Researcher: The target is a DUF2095 domain-containing protein from the TACK group: MSEWARRAHHYLNVTGRLRGFRNLSEGQRYEVIREGILEFMRDNPIGEDEAEEALEWFLARRKIHEARVFAKVMGLRIGRRRV

The starting antibody Fv, numbered sequentially along each chain, is: VH: EVQLQESGPSLVKPSQTLSLTCSVTGDSEFLSPESWIRKFPGNKLEYMGYISIFGKTVYHPSLKSRISITRDTSKNQYYLQLNSVTTEDTATYYCASGYDFVWGAGTTVTVSS VL: DIVLTQSPATLSVTPGDSVSLSCRASQSISDDLHWYQQKSHESPRLLIKYATESASGIPSRFSGSGSGTDFTLSINSVETEDFGMYFCQQSDSSLRTFGGGTKLEIK

Folding the sequences together gives this model.
Amino acid sequence: MSEWARRAHHYLNVTGRLRGFRNLSEGQRYEVIREGILEFMRDNPIGEDEAEEALEWFLARRKIHEARVFAKVMGLRIGRRRV
Amino acid sequence: EVQLQESGPSLVKPSQTLSLTCSVTGDSEFLSPESWIRKFPGNKLEYMGYISIFGKTVYHPSLKSRISITRDTSKNQYYLQLNSVTTEDTATYYCASGYDFVWGAGTTVTVSS
Amino acid sequence: DIVLTQSPATLSVTPGDSVSLSCRASQSISDDLHWYQQKSHESPRLLIKYATESASGIPSRFSGSGSGTDFTLSINSVETEDFGMYFCQQSDSSLRTFGGGTKLEIK
Repeated sequence: MSEWARRAHHYLNVTGRLRGFRNLSEGQRYEVIREGILEFMRDNPIGEDEAEEALEWFLARRKIHEARVFAKVMGLRIGRRRV
Repeated sequence: EVQLQESGPSLVKPSQTLSLTCSVTGDSEFLSPESWIRKFPGNKLEYMGYISIFGKTVYHPSLKSRISITRDTSKNQYYLQLNSVTTEDTATYYCASGYDFVWGAGTTVTVSS
Repeated sequence: DIVLTQSPATLSVTPGDSVSLSCRASQSISDDLHWYQQKSHESPRLLIKYATESASGIPSRFSGSGSGTDFTLSINSVETEDFGMYFCQQSDSSLRTFGGGTKLEIK
């Protein structure tokens, strides 16, 4: 579905950005992902229509940290459900 | 985990509109895509359509002139309308939620005079 | 439309047999292929997502393989509770579709 999102996630893995991720605070996790995503976007631009697909790719694969960061960076809203 | 429950009539007359509601409950922080699927007599499944987290709809081409999927996110409810039904629309209707498809129990709808 | 062709339509086996169910896509769908089990009078149950990933709580005797156009669901040592219908479903296209199903029945 979104080749861009797949490549972005791969980039985070191969550059070591996710090393020790489980031991980080939520704030640290957010910043690690943000730095990696912005770094990837410098060389891999993405348009608005593609951004919605990429966000859905992250959500479908339970890449929640990537989804939150990406939504914020692109100005997209992940709608919330009332529980 | 979320739970889904379909509700609506079990009998609809030909030429009428079939209206079903999917109520979503459970512990999920984010919206997810919501789908309607039906199973015909003979064990064939048809993916009728879905509504994305951005509110965009995609419908099966054979239904595109008669189907509407809508939502009310304040109520966690999703709706199916299928206009101008015939006996060929007799099926068990399911709603399904998310990318991993958590399914409702299904509701059997018979279209008959 | 992406057409999914499942074969065989019916597969008769004895408990303990190992079997493979085929799903072929009319065009490449990468790994966006999912497998469901449906027993009589029950809702479908997700077995495998994204061609190879087991869904939560699914017995290890179920496994998926393939990518692109040719996908396989394997059941090692069929148990009596495994009889029923099996469907593949693709989500690569915005117009999602199901295969025609394979009936797994006792021989």

Every structure, gain, loss and tie here is computed rather than measured.

Is heavy-chain Ser28→Thr beneficial, detrimental or neutral?

Modeller: About neutral, as predicted, so the starting design remains the incumbent. In CDR-H1, serine grazes target Arg81, while threonine rests against Arg80. Heavy-chain Glu29 and Asn76 also gain hydrogen bonds to Arg80, without evident benefit.

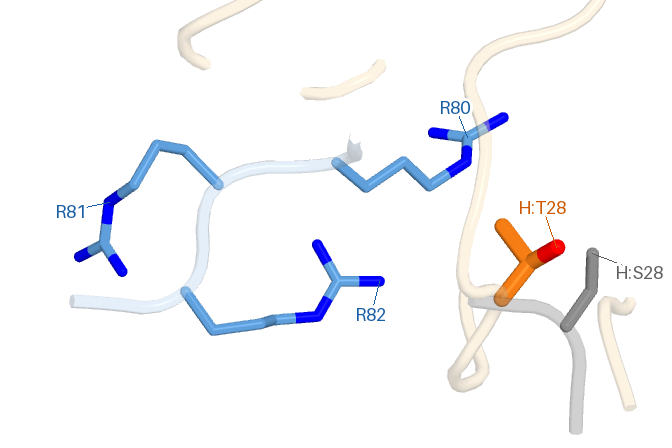
Heavy-chain Ser28→Thr near target Arg80, Arg81 and Arg82, with the old side chain gray, the new orange and the target blue. Dashes in these pictures mark polar contacts in a single prediction; the text goes by what most predictions agree on, which may be fewer bonds.

Researcher: What does heavy-chain Phe30→Leu do to binding?

Modeller: Predicted binding strengthens, making this the incumbent. Phenylalanine touches target Ile64 and Ile78; leucine keeps only Ile78. The smaller side chain may fit more easily, though the contacts alone don't explain the gain.

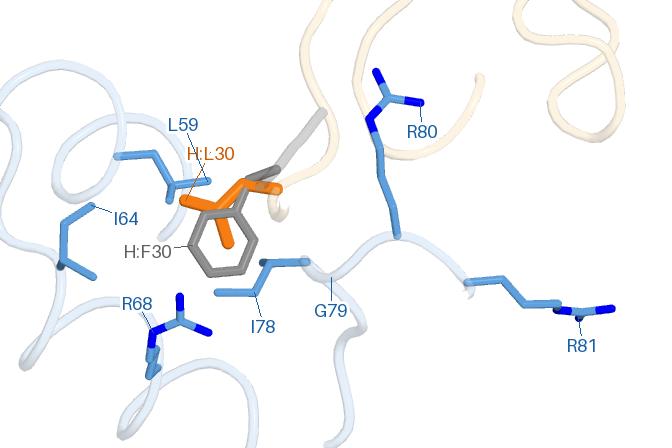
Heavy-chain Phe30→Leu near target Ile64 and Ile78.

Researcher: Good or bad for binding: heavy-chain Leu31→Ala/Phe54→Thr?

Modeller: Very bad, by prediction, with no reliable placement on the target. Leu31 lies along target Ile78 to Arg80, and Phe54, in CDR-H2, against target Glu52, Leu55, Glu56 and Leu76. Both mutations remove hydrophobic surface, so either could be responsible.

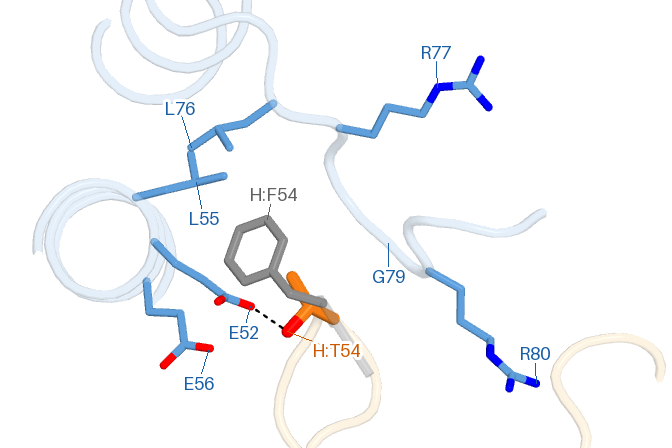
Heavy-chain Phe54→Thr near target Glu52, Leu55, Glu56 and Leu76.

Researcher: Would heavy-chain Phe54→Leu be a step backward?

Modeller: Yes, a large predicted one, and the docking is again uncertain. Leucine is hydrophobic too, so the patch around target Leu55 and Leu76 seems to need phenylalanine's size and flat shape.

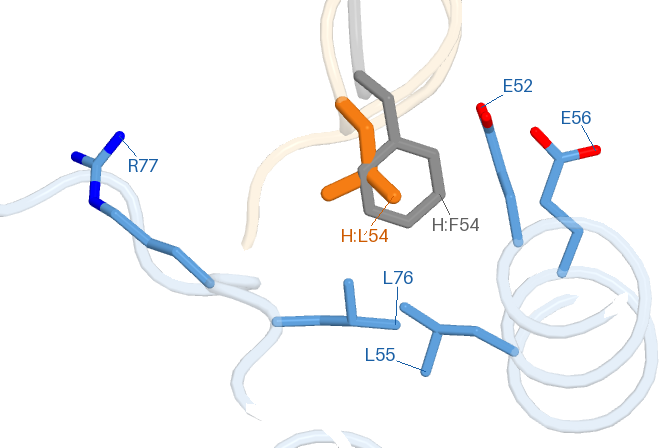
Heavy-chain Phe54→Leu near target Glu52, Leu55, Glu56 and Leu76.

Researcher: How would you label heavy-chain Gly98→Gln/light-chain Asp92→Tyr?

Modeller: Beneficial in the model; both are carried forward. Heavy-chain position 98 has no lasting target contact either way. In CDR-L3, tyrosine packs against target Met1, which aspartate only brushes, and light-chain Lys49 no longer sits near the like-charged target Arg62. Either change could help, but neither mutation is isolated.

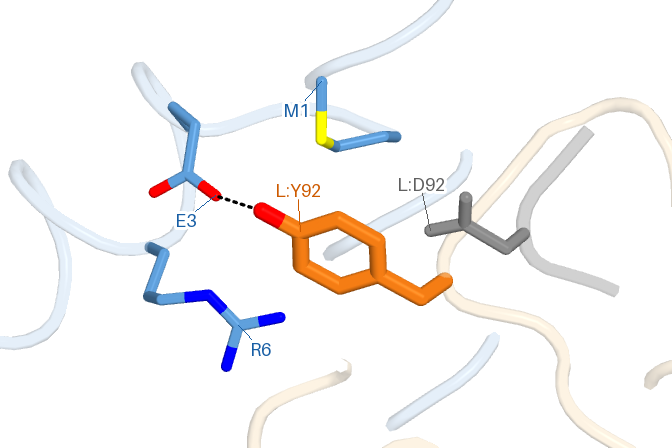
Light-chain Asp92→Tyr near target Met1, Glu3 and Arg6.

Researcher: What is the consequence of heavy-chain Ile53→Leu/Asp100→Thr?

Modeller: Weaker predicted binding. Leucine keeps isoleucine's contact with target Glu56 and adds a backbone hydrogen bond, but threonine gives up the salt bridge from CDR-H3 to target Arg62. That loss is the likelier cause.

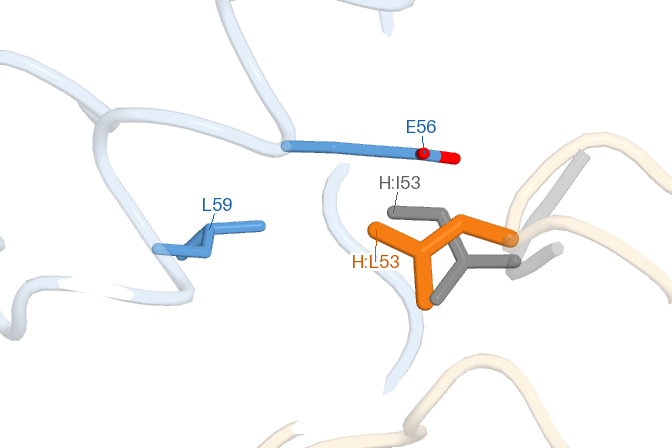
Heavy-chain Ile53→Leu near target Glu56 and Leu59.

Researcher: Is light-chain Asp32→Ile good or bad?

Modeller: Predicted to be very bad, leaving no dependable binding mode. This CDR-L1 aspartate pairs with both target Arg6 and Arg61. Isoleucine cannot offset their charges, which probably removes an anchor.

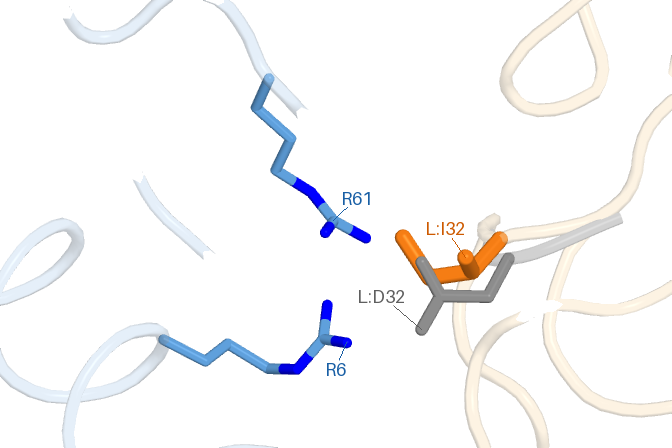
Light-chain Asp32→Ile, overlaid on the earlier pose, near target Arg6 and Arg61.

Researcher: Would heavy-chain Tyr99→Trp/light-chain Tyr50→Ala set us back?

Modeller: Yes, severely in the prediction, which yields no convincing complex. Tyr99 covers target Leu59 and Ala60, while Tyr50 lies against target Arg61 and hydrogen-bonds to Ala60's backbone. Tryptophan may crowd its site, or alanine leave a gap; this mutant cannot tell us which.

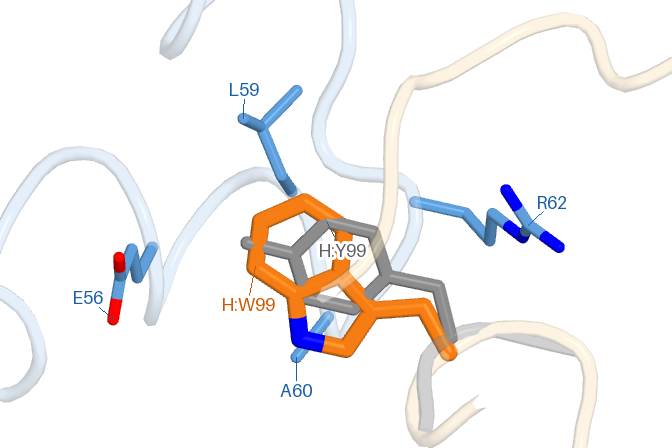
Heavy-chain Tyr99→Trp, overlaid on the earlier pose, near target Glu56, Leu59, Ala60 and Arg62.

Researcher: Which label fits heavy-chain Phe54→Tyr?

Modeller: Strongly detrimental, as computed. Tyrosine keeps target Glu52 and hydrogen-bonds to Arg77's backbone, but loses Leu55, Glu56 and Leu76. Its hydroxyl apparently draws the ring off the hydrophobic patch, so being aromatic is not enough.

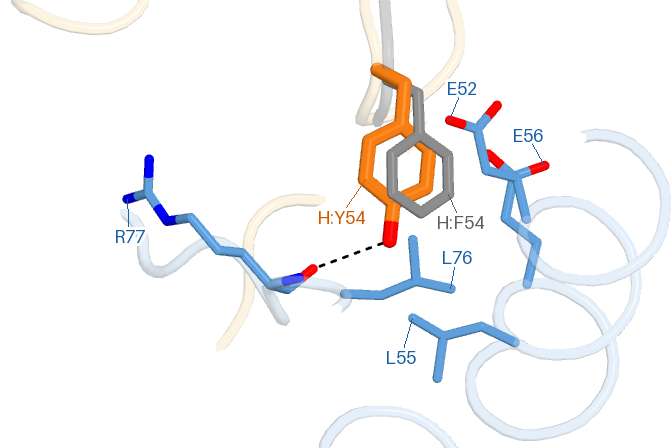
Heavy-chain Phe54→Tyr near target Glu52, Leu55, Glu56, Leu76 and Arg77.

Researcher: How does heavy-chain Tyr99→Phe/light-chain Ser30→Arg affect binding?

Modeller: It is predicted to strengthen it, giving a new incumbent. Phenylalanine retains target Leu59, Ala60 and a backbone hydrogen bond to Arg62, and adds Glu56. Arginine trades serine's hydrogen bond to target Arg6 for packing there, despite their like charges, and forms a salt bridge with target Glu3. Either mutation, or both, may account for the gain.

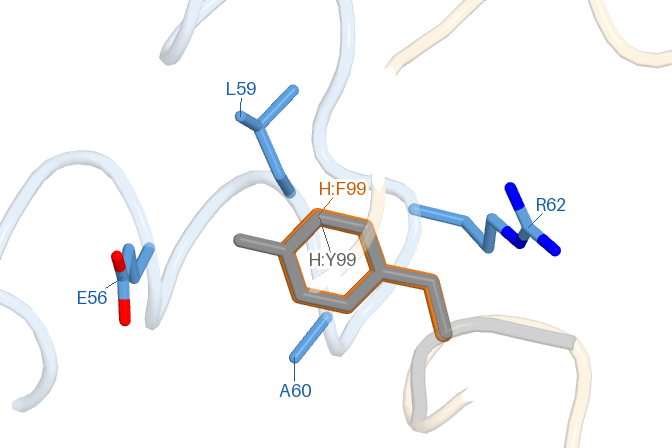
Heavy-chain Tyr99→Phe near target Glu56, Leu59, Ala60 and Arg62.

Researcher: Good or bad: light-chain Glu53→Gln/Ser94→Lys?

Modeller: Neither, by prediction, so the incumbent stays. Light-chain position 53 remains clear of the target. Lys94, unlike serine, reaches the target's own Glu53 and forms a salt bridge, to little effect.

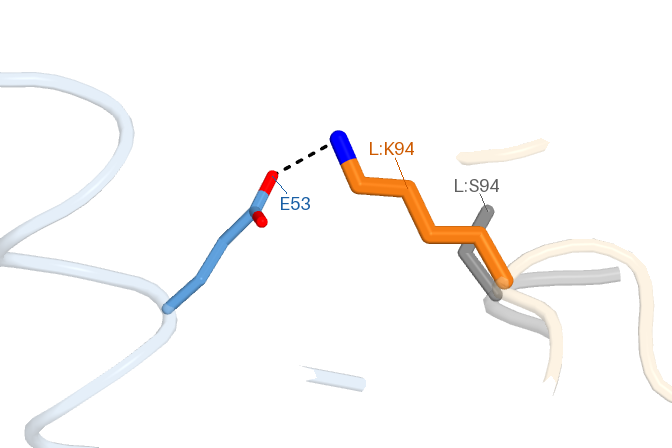
Light-chain Ser94→Lys near target Glu53.

Researcher: Is light-chain Ser94→Lys alone a step backward?

Modeller: More like standing still, in the model, and it is not kept. The bridge to target Glu53 appears again. Shedding water and immobilizing a flexible lysine may cost about what the pairing earns.

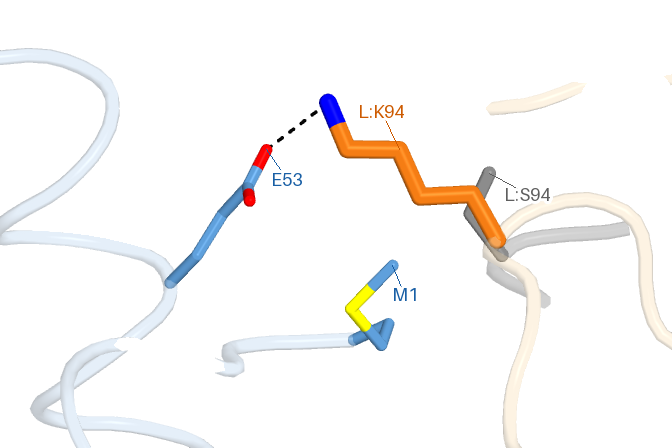
Light-chain Ser94→Lys near target Met1 and Glu53.

Researcher: Beneficial, detrimental or neutral: heavy-chain Leu31→Phe/light-chain Tyr92→Glu?

Modeller: Predicted to be highly detrimental. Phe31 still touches target Gly79 and Arg80, but backbone hydrogen bonds vanish between it and Gly79, and between heavy-chain Leu30 and target Arg81. Glu92 keeps target Met1 but loses tyrosine's hydrogen bond to target Glu3, which it could repel. Both may contribute.

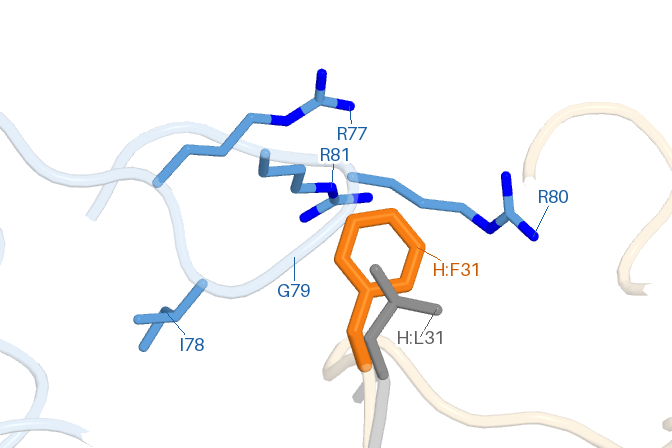
Heavy-chain Leu31→Phe near target Gly79, Arg80 and Arg81.

Researcher: What happens to binding with heavy-chain Leu30→Gly/Phe54→Arg?

Modeller: It is expected to weaken sharply, and no trustworthy pose emerges. Glycine may loosen the backbone that bonds to target Arg81, while arginine brings charge to target Leu55 and Leu76. The latter fits the other losses at heavy-chain position 54, though it is not isolated here.

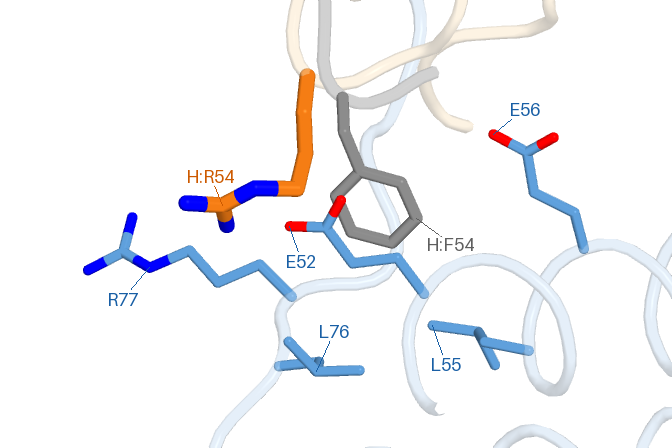
Heavy-chain Phe54→Arg, overlaid on the earlier pose, near target Glu52, Leu55, Glu56 and Leu76.

Researcher: Is heavy-chain Leu31→Ala by itself good or bad?

Modeller: Bad, the prediction says. Alanine keeps the packing and backbone bond with target Gly79 but loses Arg80. Heavy-chain Leu30 gains target Leu59 and drops its bond to Arg81, suggesting that Leu31 helps position the loop.

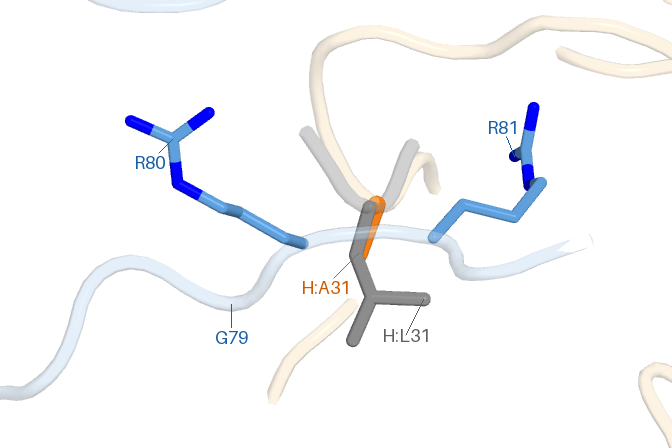
Heavy-chain Leu31→Ala near target Gly79, Arg80 and Arg81.

Researcher: Would light-chain Leu95→Pro lose ground?

Modeller: No, it roughly ties in the model and is left out. Neither CDR-L3 residue holds a target contact. Light-chain Tyr50 loses its hydrogen bond to target Ala60, apparently at little cost.

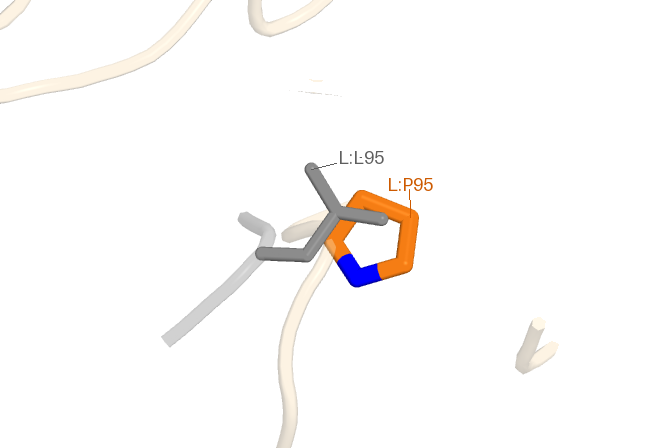
Light-chain Leu95→Pro, with no target residue close enough to draw.

Researcher: What label does light-chain Glu53→Gln get on its own?

Modeller: Neutral, as computed, so the incumbent stands. Neither side chain at this CDR-L2 position engages the target, which probably makes its charge unimportant.

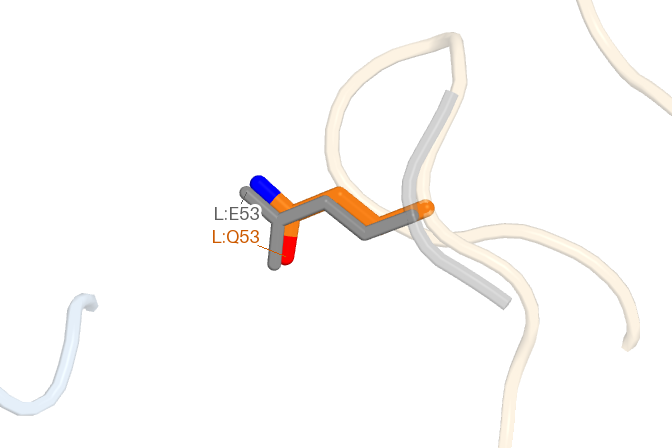
Light-chain Glu53→Gln, with no target residue near enough to show.

Researcher: What does light-chain Arg30→Glu mean for binding?

Modeller: Predicted binding weakens. Glutamate turns the like-charge encounter with target Arg6 into a salt bridge, but gives up the bridge to target Glu3. Light-chain Tyr92 also loses Glu3, and heavy-chain Asp100 loses target Arg62. Arg6 already pairs with light-chain Asp31 and Asp32, so a third acid may add little.

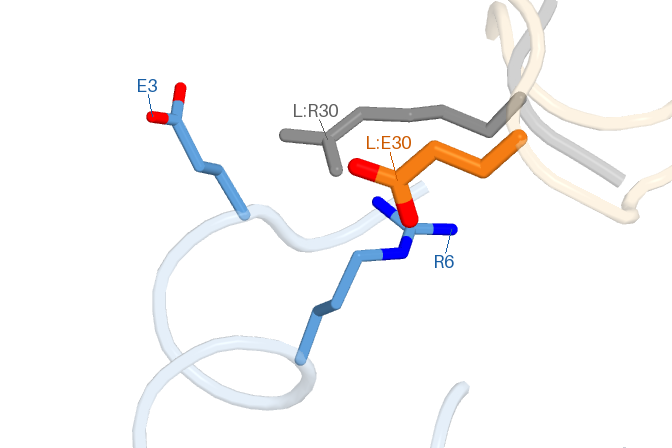
Light-chain Arg30→Glu near target Glu3 and Arg6.

Researcher: Which design is best overall?

Modeller: The one carrying heavy-chain Phe30→Leu/Gly98→Gln/Tyr99→Phe and light-chain Ser30→Arg/Asp92→Tyr. It is predicted to bind far better than the start, with a confidently modelled interface: VH: EVQLQESGPSLVKPSQTLSLTCSVTGDSELLSPESWIRKFPGNKLEYMGYISIFGKTVYHPSLKSRISITRDTSKNQYYLQLNSVTTEDTATYYCASQFDFVWGAGTTVTVSS VL: DIVLTQSPATLSVTPGDSVSLSCRASQSIRDDLHWYQQKSHESPRLLIKYATESASGIPSRFSGSGSGTDFTLSINSVETEDFGMYFCQQSYSSLRTFGGGTKLEIK

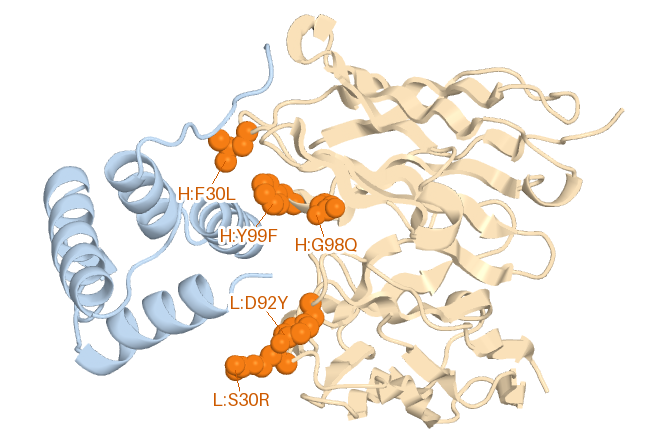
The final complex, with the target pale blue, the binder pale orange and side chains that differ from the start as orange spheres.

Researcher: What does this target want from a binder?

Modeller: The predictions favor well-fitted hydrophobic groups on its helix: heavy-chain Phe54 against target Leu55 and neighboring Leu76, and heavy-chain Phe99 over target Leu59 and Ala60. Along the target's Gly79 to Arg81 tail, they favor backbone pairing supported by leucines at heavy-chain positions 30 and 31.

They also favor acids facing its arginines, notably light-chain Asp32 for target Arg6 and Arg61, and probably heavy-chain Asp100 for target Arg62. Light-chain Tyr50 lies against target Arg61, while light-chain Arg30 and Tyr92 appear to suit target Glu3 and Met1.

They argue against replacing heavy-chain Phe54, even conservatively, shrinking heavy-chain Leu31, making light-chain position 32 hydrophobic or making light-chain position 30 acidic. An extra salt bridge, like that from light-chain Lys94, need not improve predicted binding.